Engineer: The target is an RES domain-containing protein from Leucobacter, possibly a single domain of it: MPEALRLYRCYPRTAGARPGRPGHWSFVPRPQFHGRWDNSDLFDSWYFSRTAVGAIAESFYNKRRWIPEVFLTPAGEPRALAEFRYSGPGLIDLDDAAALVRLGVRPSEVVVQDLGVTQGIARRLFEADGDVRGGLSWWSSQMPSETSALLWSHGGQPPAGLELVGIQALGAEHPAVVEAAARLYREVG

The starting design is a 66-residue minibinder: MTELEILKELFEKFYKKLRKLRNKQLDFNDDDDDDGGGGGGKFSDEEIFLQIILRQIYKKIEEVEQ

Predicted structure:
């Protein structure tokens, strides 16, 4: 049996939020327009990193200083890092040259900042294989050693095969936050 | 130096260059709450090239470590 993937996602947790509602880990806003692979008329997009450090880097890279307030929601609650185990259908590996050749995708198209290009690629891949694949795999633009994952779903439901392992409150002192800040050359504190 | 040590040194050198370029070009926004969605700020052609190189070096490091 293939080993399940470990996935991480930062989100703006609200204590007491109900499943499927804002502030709960099982919620994504709909429709989605600004994600690299978003095609909200076809699927809901759920973005993860394969590592805690990668997820934190992708969430906070655009903050100049990582002071404690950065890790609070507007309501003043700690933002959270959710950890998942994923045992659903395999991902299309956009990091694999042989796969890219078969798909007619150039490596530069995976990382380009033109959402028309990247969302168009995701649409084509979903239309071809969306019923047998769980999503896409590529790398973090902030930390290319870290692998990113997109899982697609429908109807506001979490992706099939996704199981919550745990949730941690984030703060400036969290070990993964300290590591991500160091690797992005950010000041903490 | 072993092959792995050379690859890690190359990765670190190119990563520092990417980080330096990226940190100069970022439009920092303290009230942005984008939670791990794809995409981000604009990348120059050099940054795109460095990302691709870094990813290939990283994949080779993983292969050698197996």
């Amino acid at each position: 049996m293939p080993e399940a993937l470990r996935l991480y996602r930062c989100y703006p947790r609200t204590a007491g939020a109900r499943p499927g509602r804002p502030g709960h880990w099982s919620f994504v806003p709909r429709p989605q327009f600004h994600g690299r692979w978003d095609n909200s008329d076809l699927f809901d997009s759920w973005y993860f990193s394969r590592t805690a450090v990668g997820a934190i880097a992708e969430s906070f890279y655009n903050k100049r200083r990582w002071i404690p307030e950065v890790f609070l929601t507007p309501a003043g609650e700690p933002r959270a890092l959710a950890e998942f185990r994923y045992s659903g259908p395999g991902l299309i590996d956009l990091d694999d040259a042989a796969a890219l050749v078969r798909l007619g995708v150039r490596p530069s198209e995976v990382v380009v900042q033109d959402l028309g290009v990247t969302q168009g690629i995701a649409r084509r891949l979903f239309e071809a294989d969306g019923d047998v694949r769980g999503g896409l795999s590529w790398w973090s633009s902030q930390m290319p050693s870290e692998t990113s994952a997109l899982l697609w779903s429908h109807g506001g439901q979490p992706p099939a095969g996704l199981e919550l392992v745990g949730i941690q409150a984030l703060g400036a002192e969290h070990p993964a936050v300290v590591e991500a800040a160091a690797r992005l050359y950010r000041e903490v504190g | 130096m072993t092959e792995l040590e050379i690859l890690k040194e190359l990765f670190e050198k190119f990563y520092k260059k990417l980080r330096k370029l990226r940190n100069k070009q970022l439009d920092f926004n303290d009230d942005d709450d984008d939670d791990g969605g794809g995409g981000g700020g604009k990348f120059s052609d050099e940054e795109i090239f460095l990302q691709i190189i870094l990813r290939q070096i990283y994949k080779k490091i993983e292969e050698v470590e197996q």

Where do they meet?

Analyst: The structures and every gain or loss in binding are computed, with no measurement to confirm them. The binder's first helix lies against target residues Gln142 to Ser145 and Arg183 to Arg186. Its second helix meets the target's Asp95, Ser108, Trp139 and Pro144. Between the helices, a loop rich in aspartate and glycine passes target Tyr61 to Arg64 and Arg79.

Engineer: What do K16Q and L18A do in the binder's first helix?

Analyst: Lys16 grazes target Tyr185, and Leu18 rests on target Pro144. The pair is predicted to be tolerated, and the starting design remains the parent. Gln16 still grazes Tyr185, while Ala18 loses its contact, which therefore seems dispensable.

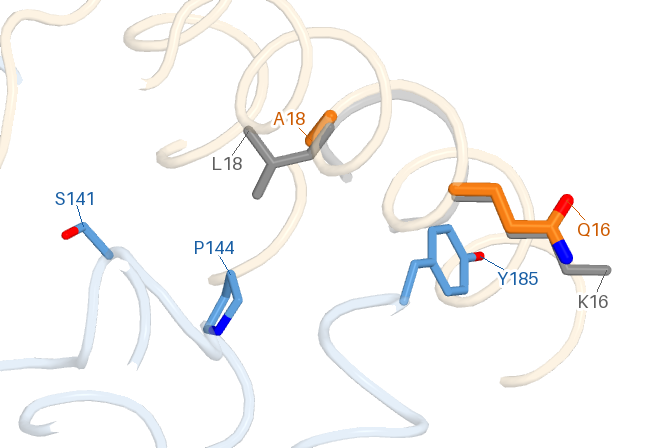
L18A and K16Q near target Pro144 and Tyr185, with old side chains gray, new ones orange and target residues blue. These views use one predicted model apiece and draw its polar contacts as dashes; some don't hold up in repeat predictions, and the text doesn't count them.

Engineer: And L26E with N29S, in the loop?

Analyst: Leu26 touches target Tyr61, and Asn29 hydrogen-bonds through its backbone to target Asn62 and Lys63. Predicted affinity is about the same, so the parent stays. Glu26 reaches both Tyr61 and Asn62. Ser29 keeps the bonds, probably because they need no particular side chain.

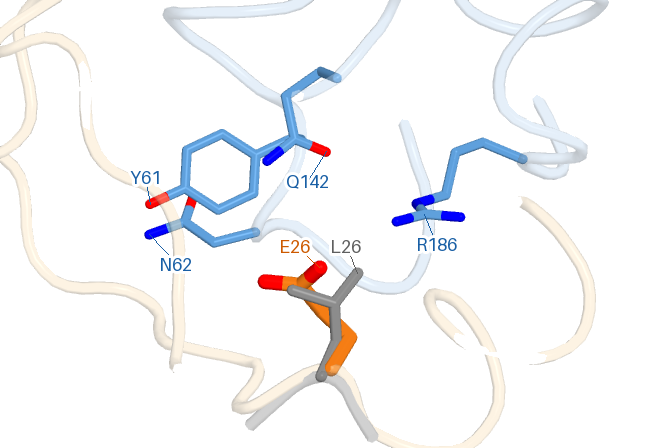
L26E beside target Tyr61 and Asn62.

Engineer: What about D30G and G37H?

Analyst: In the loop, Asp30 brushes target Lys63 and Arg64, and Gly37 has no lasting partner. The variant comes out level in the prediction and is not kept. Gly30 makes no steady contact, while His37 meets target Tyr47 and Glu58. Binder Asn29 loses a backbone bond, perhaps offsetting that gain.

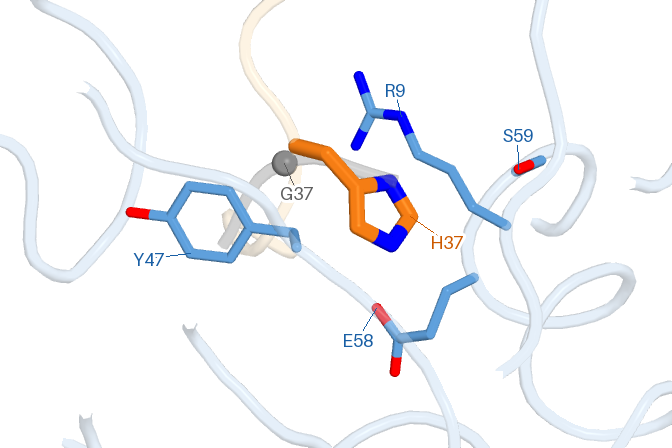
G37H near target Tyr47 and Glu58.

Engineer: How do F28K and F43L fare?

Analyst: Both are loop positions: Phe28 lies against target Asn62, Lys63, Arg64 and Arg186, and Phe43 against target Gln113 and Ser141. The predicted effect is neutral, leaving the parent in place. Lys28 disengages, and Leu43 retains only Gln113. Binder Leu26 picks up Asn62 and Arg64, which may compensate.

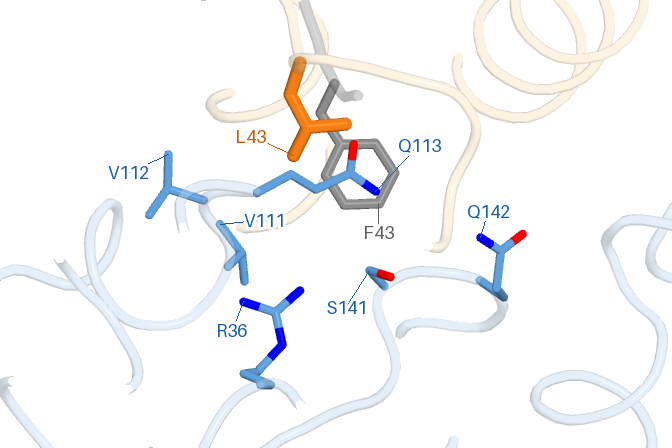
F43L beside target Gln113 and Ser141.

Engineer: What about tryptophans in the loop, F28W and G39W?

Analyst: Phe28 covers that patch around target Lys63, while Gly39 has no regular contact. Predicted affinity hardly moves, and neither is kept. Trp28 holds the same partners and Trp39 reaches target Tyr47, so extra bulk here apparently adds little.

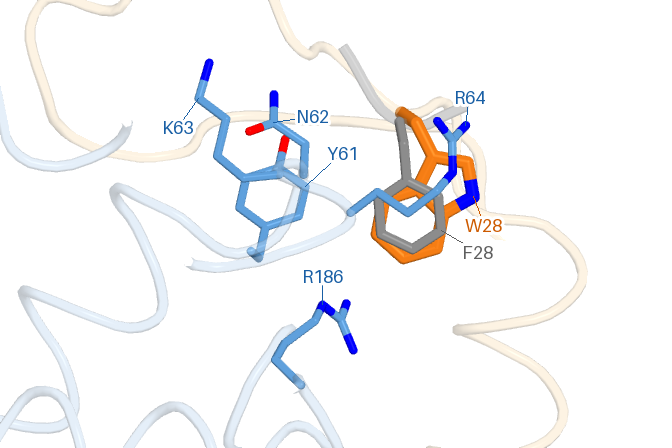
F28W among target Asn62, Lys63, Arg64 and Arg186.

Engineer: And G39W paired with Y15T?

Analyst: Tyr15, in the first helix, leans on target Pro144 and hydrogen-bonds to the backbone of target Arg183. This variant is far less likely to bind, by the model, and has no reliable placement. Since G39W is tolerated alongside F28W, Y15T is the likelier cause: threonine is probably too short to bridge those partners.

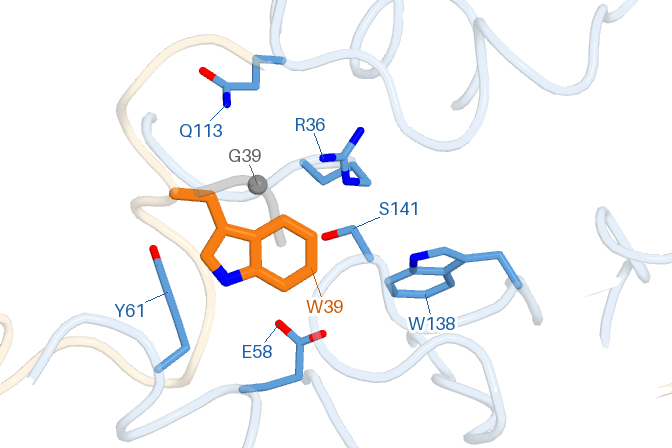
G39W with target Arg36, Glu58 and Tyr61.

Engineer: What happens with F11L and R19I?

Analyst: In the first helix, Phe11 touches target Ser145. Arg19 hydrogen-bonds to target Gln142 and lies along Leu184 and Tyr185, near the like-charged Arg186. The variant comes out behind in the prediction. Leu11 loses contact, and Ile19 keeps the packing without the bonds. Binder Arg22 bonds to Gln142 instead, apparently not enough, though either substitution could be responsible.

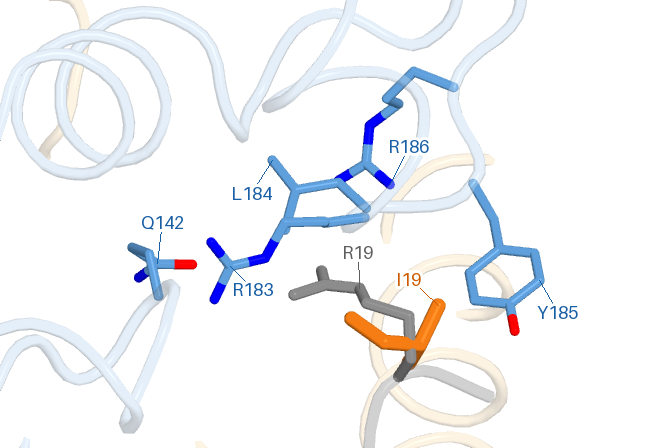
R19I near target Gln142, Leu184 and Tyr185.

Engineer: In the second helix, what about R55E and K59R?

Analyst: Both original residues form salt bridges with target Asp95. Arg55 also rests on target Trp139 and hydrogen-bonds to Thr147 and the Pro144 backbone. The pair is predicted to be severely damaging, with no dependable bound arrangement. Glutamate probably repels Asp95, although K59R may contribute.

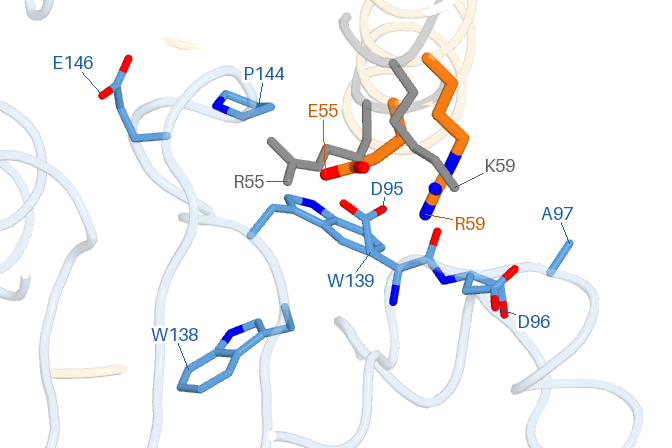
R55E and K59R, laid onto the parent's pose, near target Asp95 and Trp139.

Engineer: And R55M together with D35N?

Analyst: Arg55 has the network just described, and loop residue Asp35 touches target Pro12 and pairs with Arg79. These substitutions are predicted to be tolerated, without displacing the parent. Met55 keeps only Trp139, and Asn35 hydrogen-bonds to target Arg9. The Arg55 salt bridge thus seems dispensable, suggesting that its loss alone doesn't explain the previous result.

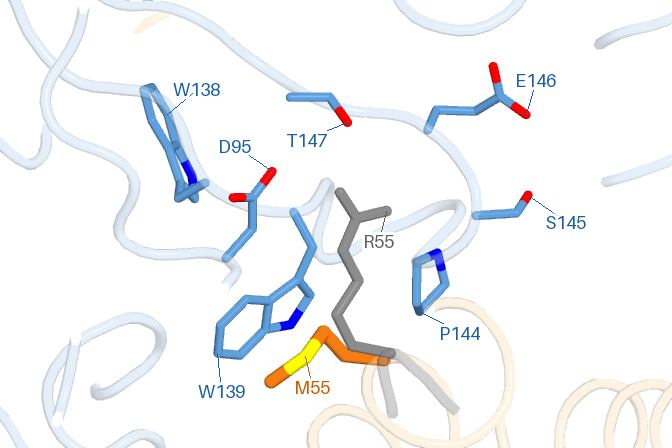
R55M beside target Asp95 and Trp139.

Engineer: What do F11K and Y58L do?

Analyst: Phe11 and Tyr58, one from each helix, both touch target Ser145. Predicted affinity is much lower, and no trustworthy complex emerges. The Phe11 contact also disappears harmlessly with F28K and F43L, so that loss is a poor explanation. The rings may support the helix pair, but their roles aren't separated.

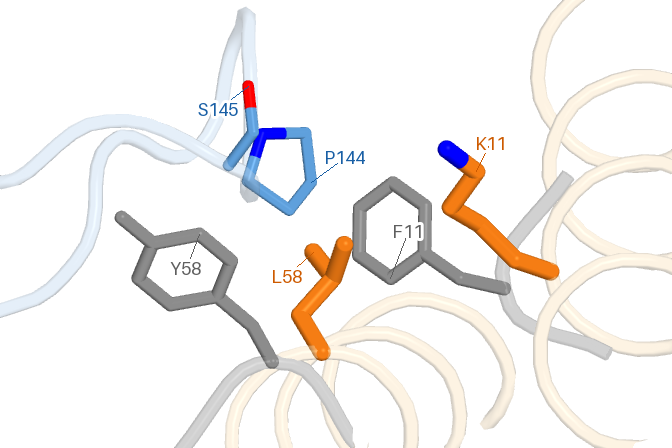
Y58L and F11K near target Pro144 and Ser145.

Engineer: How about G37F with Q51N?

Analyst: Gly37 lacks a steady partner, and Gln51, in the second helix, touches target Ser141. This variant comes out far ahead in the prediction and becomes the parent. Phe37 nestles among target Tyr47, Phe48, Glu58, Trp138 and Ser148, and the loop backbone bonds to target Arg36 and Gln142. Asn51 hydrogen-bonds to target Trp139 and the Ser141 backbone, while touching Val111 and Pro144. Filling an aromatic pocket and positioning a shorter amide could both help, and neither can take sole credit.

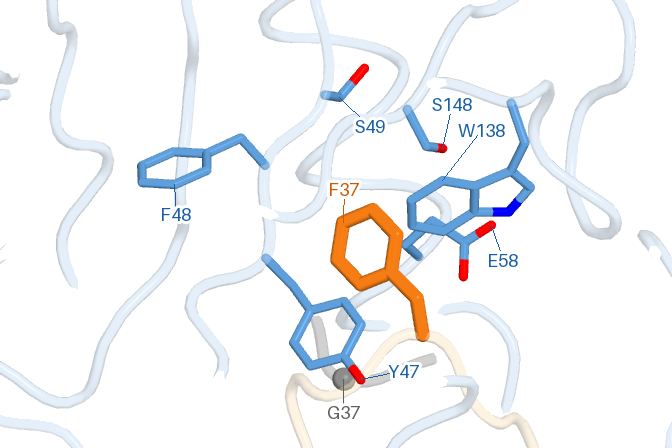
G37F among target Tyr47, Phe48, Glu58 and Trp138.

Engineer: On that parent, what about D30P and G40Q?

Analyst: The backbones of Asp30 and Gly40 bond to target Lys63 and Tyr61, respectively. The predicted effect is negative. Gln40 keeps its bond, but Pro30 only skims Lys63, and the loop loses its bonds to target Arg36 and Gln142. Adding proline and removing glycine may restrict the shape the loop needs.

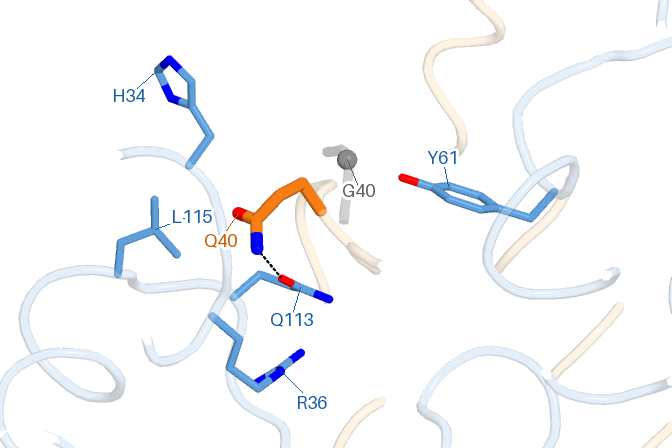
G40Q near target Arg36, Tyr61 and Gln113.

Engineer: And L18F with L26I?

Analyst: Leu18 sits on target Pro144, and Leu26 on target Tyr61. The variant is more likely to bind, by the model, and is the new parent. Phe18 stays on Pro144 and Ile26 adds target Asn62, although binder Asn29 loses its backbone bonds. Aromatic rings stack well on proline, and Glu26 reaches Asn62 without evident benefit, so Phe18 is a plausible contributor, but no variant isolates it.

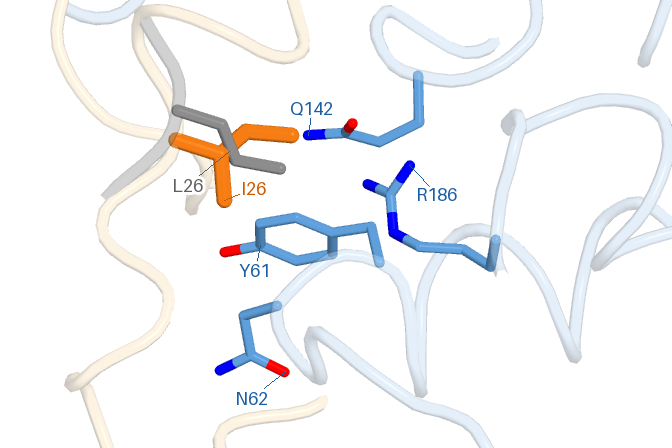
L26I beside target Tyr61 and Asn62.

Engineer: What about N23W and F28D?

Analyst: Asn23, in the first helix, hydrogen-bonds to target Arg186 and the Leu184 backbone. Phe28 covers target Asn62 to Arg64 and Arg186. Predicted affinity is lower. Trp23 leans on Arg186 without those bonds, and Asp28 hardly reaches Arg64 despite its opposite charge. Since the variant with Lys28 tolerates losing the ring, the missing Asn23 bonds may matter more.

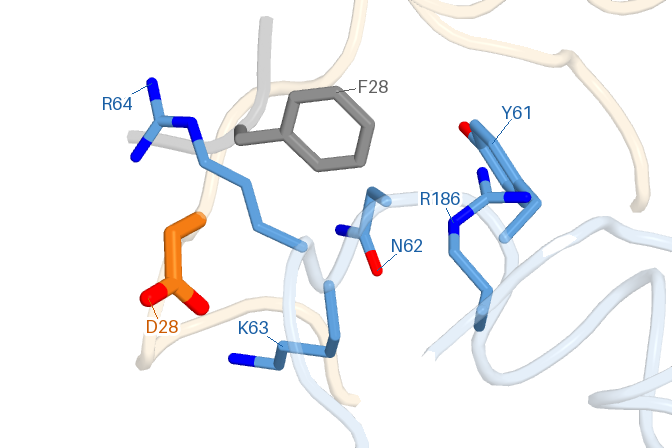
F28D near target Lys63, Arg64 and Arg186.

Engineer: How do F37I and F43N fare?

Analyst: Phe37 occupies the pocket by target Tyr47, and Phe43 touches target Gln113 and Ser141. The prediction is about level, so the parent stays. Ile37 leaves the pocket and merely brushes target His34 and Gly35. Asn43 hydrogen-bonds to the backbones of target Val111 and Gln113, and binder Asn29 regains its bonds. Either these gains compensate, or the pocket matters less than its contacts suggest.

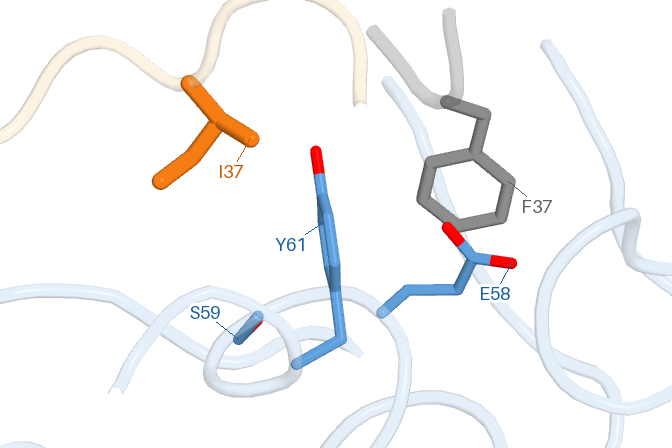
F37I, with the parent laid onto the variant's pose, near target Glu58, Ser59 and Tyr61.

Engineer: Which design is best overall?

Analyst: It carries G37F, Q51N, L18F and L26I, with a confidently modelled interface and much higher predicted affinity than the start: MTELEILKELFEKFYKKFRKLRNKQIDFNDDDDDDGFGGGGKFSDEEIFLNIILRQIYKKIEEVEQ

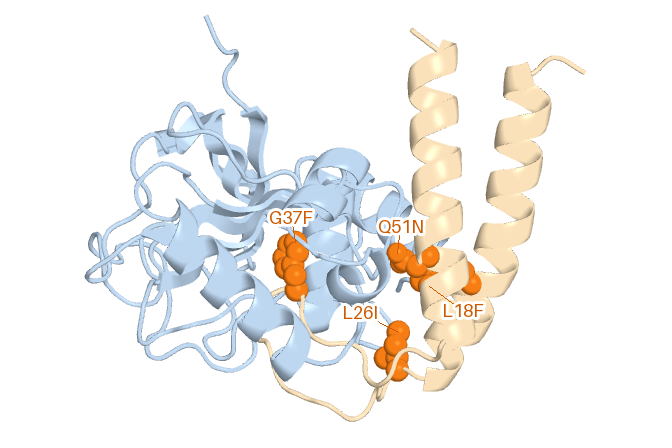
The whole final complex, with the target pale blue, the binder pale orange and side chains that differ from the start as orange spheres.

Engineer: What does this target want from a binder?

Analyst: The predictions favor binder Phe37 in the pocket by target Tyr47 and Trp138, together with a short amide at binder position 51 bonding to target Trp139 and Ser141. Isoleucine at 37 is tolerated alongside Asn43. They also favor the hydrophobic pair Phe18 and Ile26, against target Pro144 and Tyr61.

On the binder's helices, they support keeping hydrogen-bonding side chains at Tyr15, Arg19 and Asn23, and rings at 11 and 58, though all this evidence comes from paired substitutions. Binder position 55 accepts a long arginine or methionine against target Trp139, with binder Lys59 facing target Asp95. The things to avoid appear to be negative charge beside Asp95, a short side chain at binder position 15, greasy replacements for the first helix's polar contacts, and stiffening the loop at positions 30 and 40 together.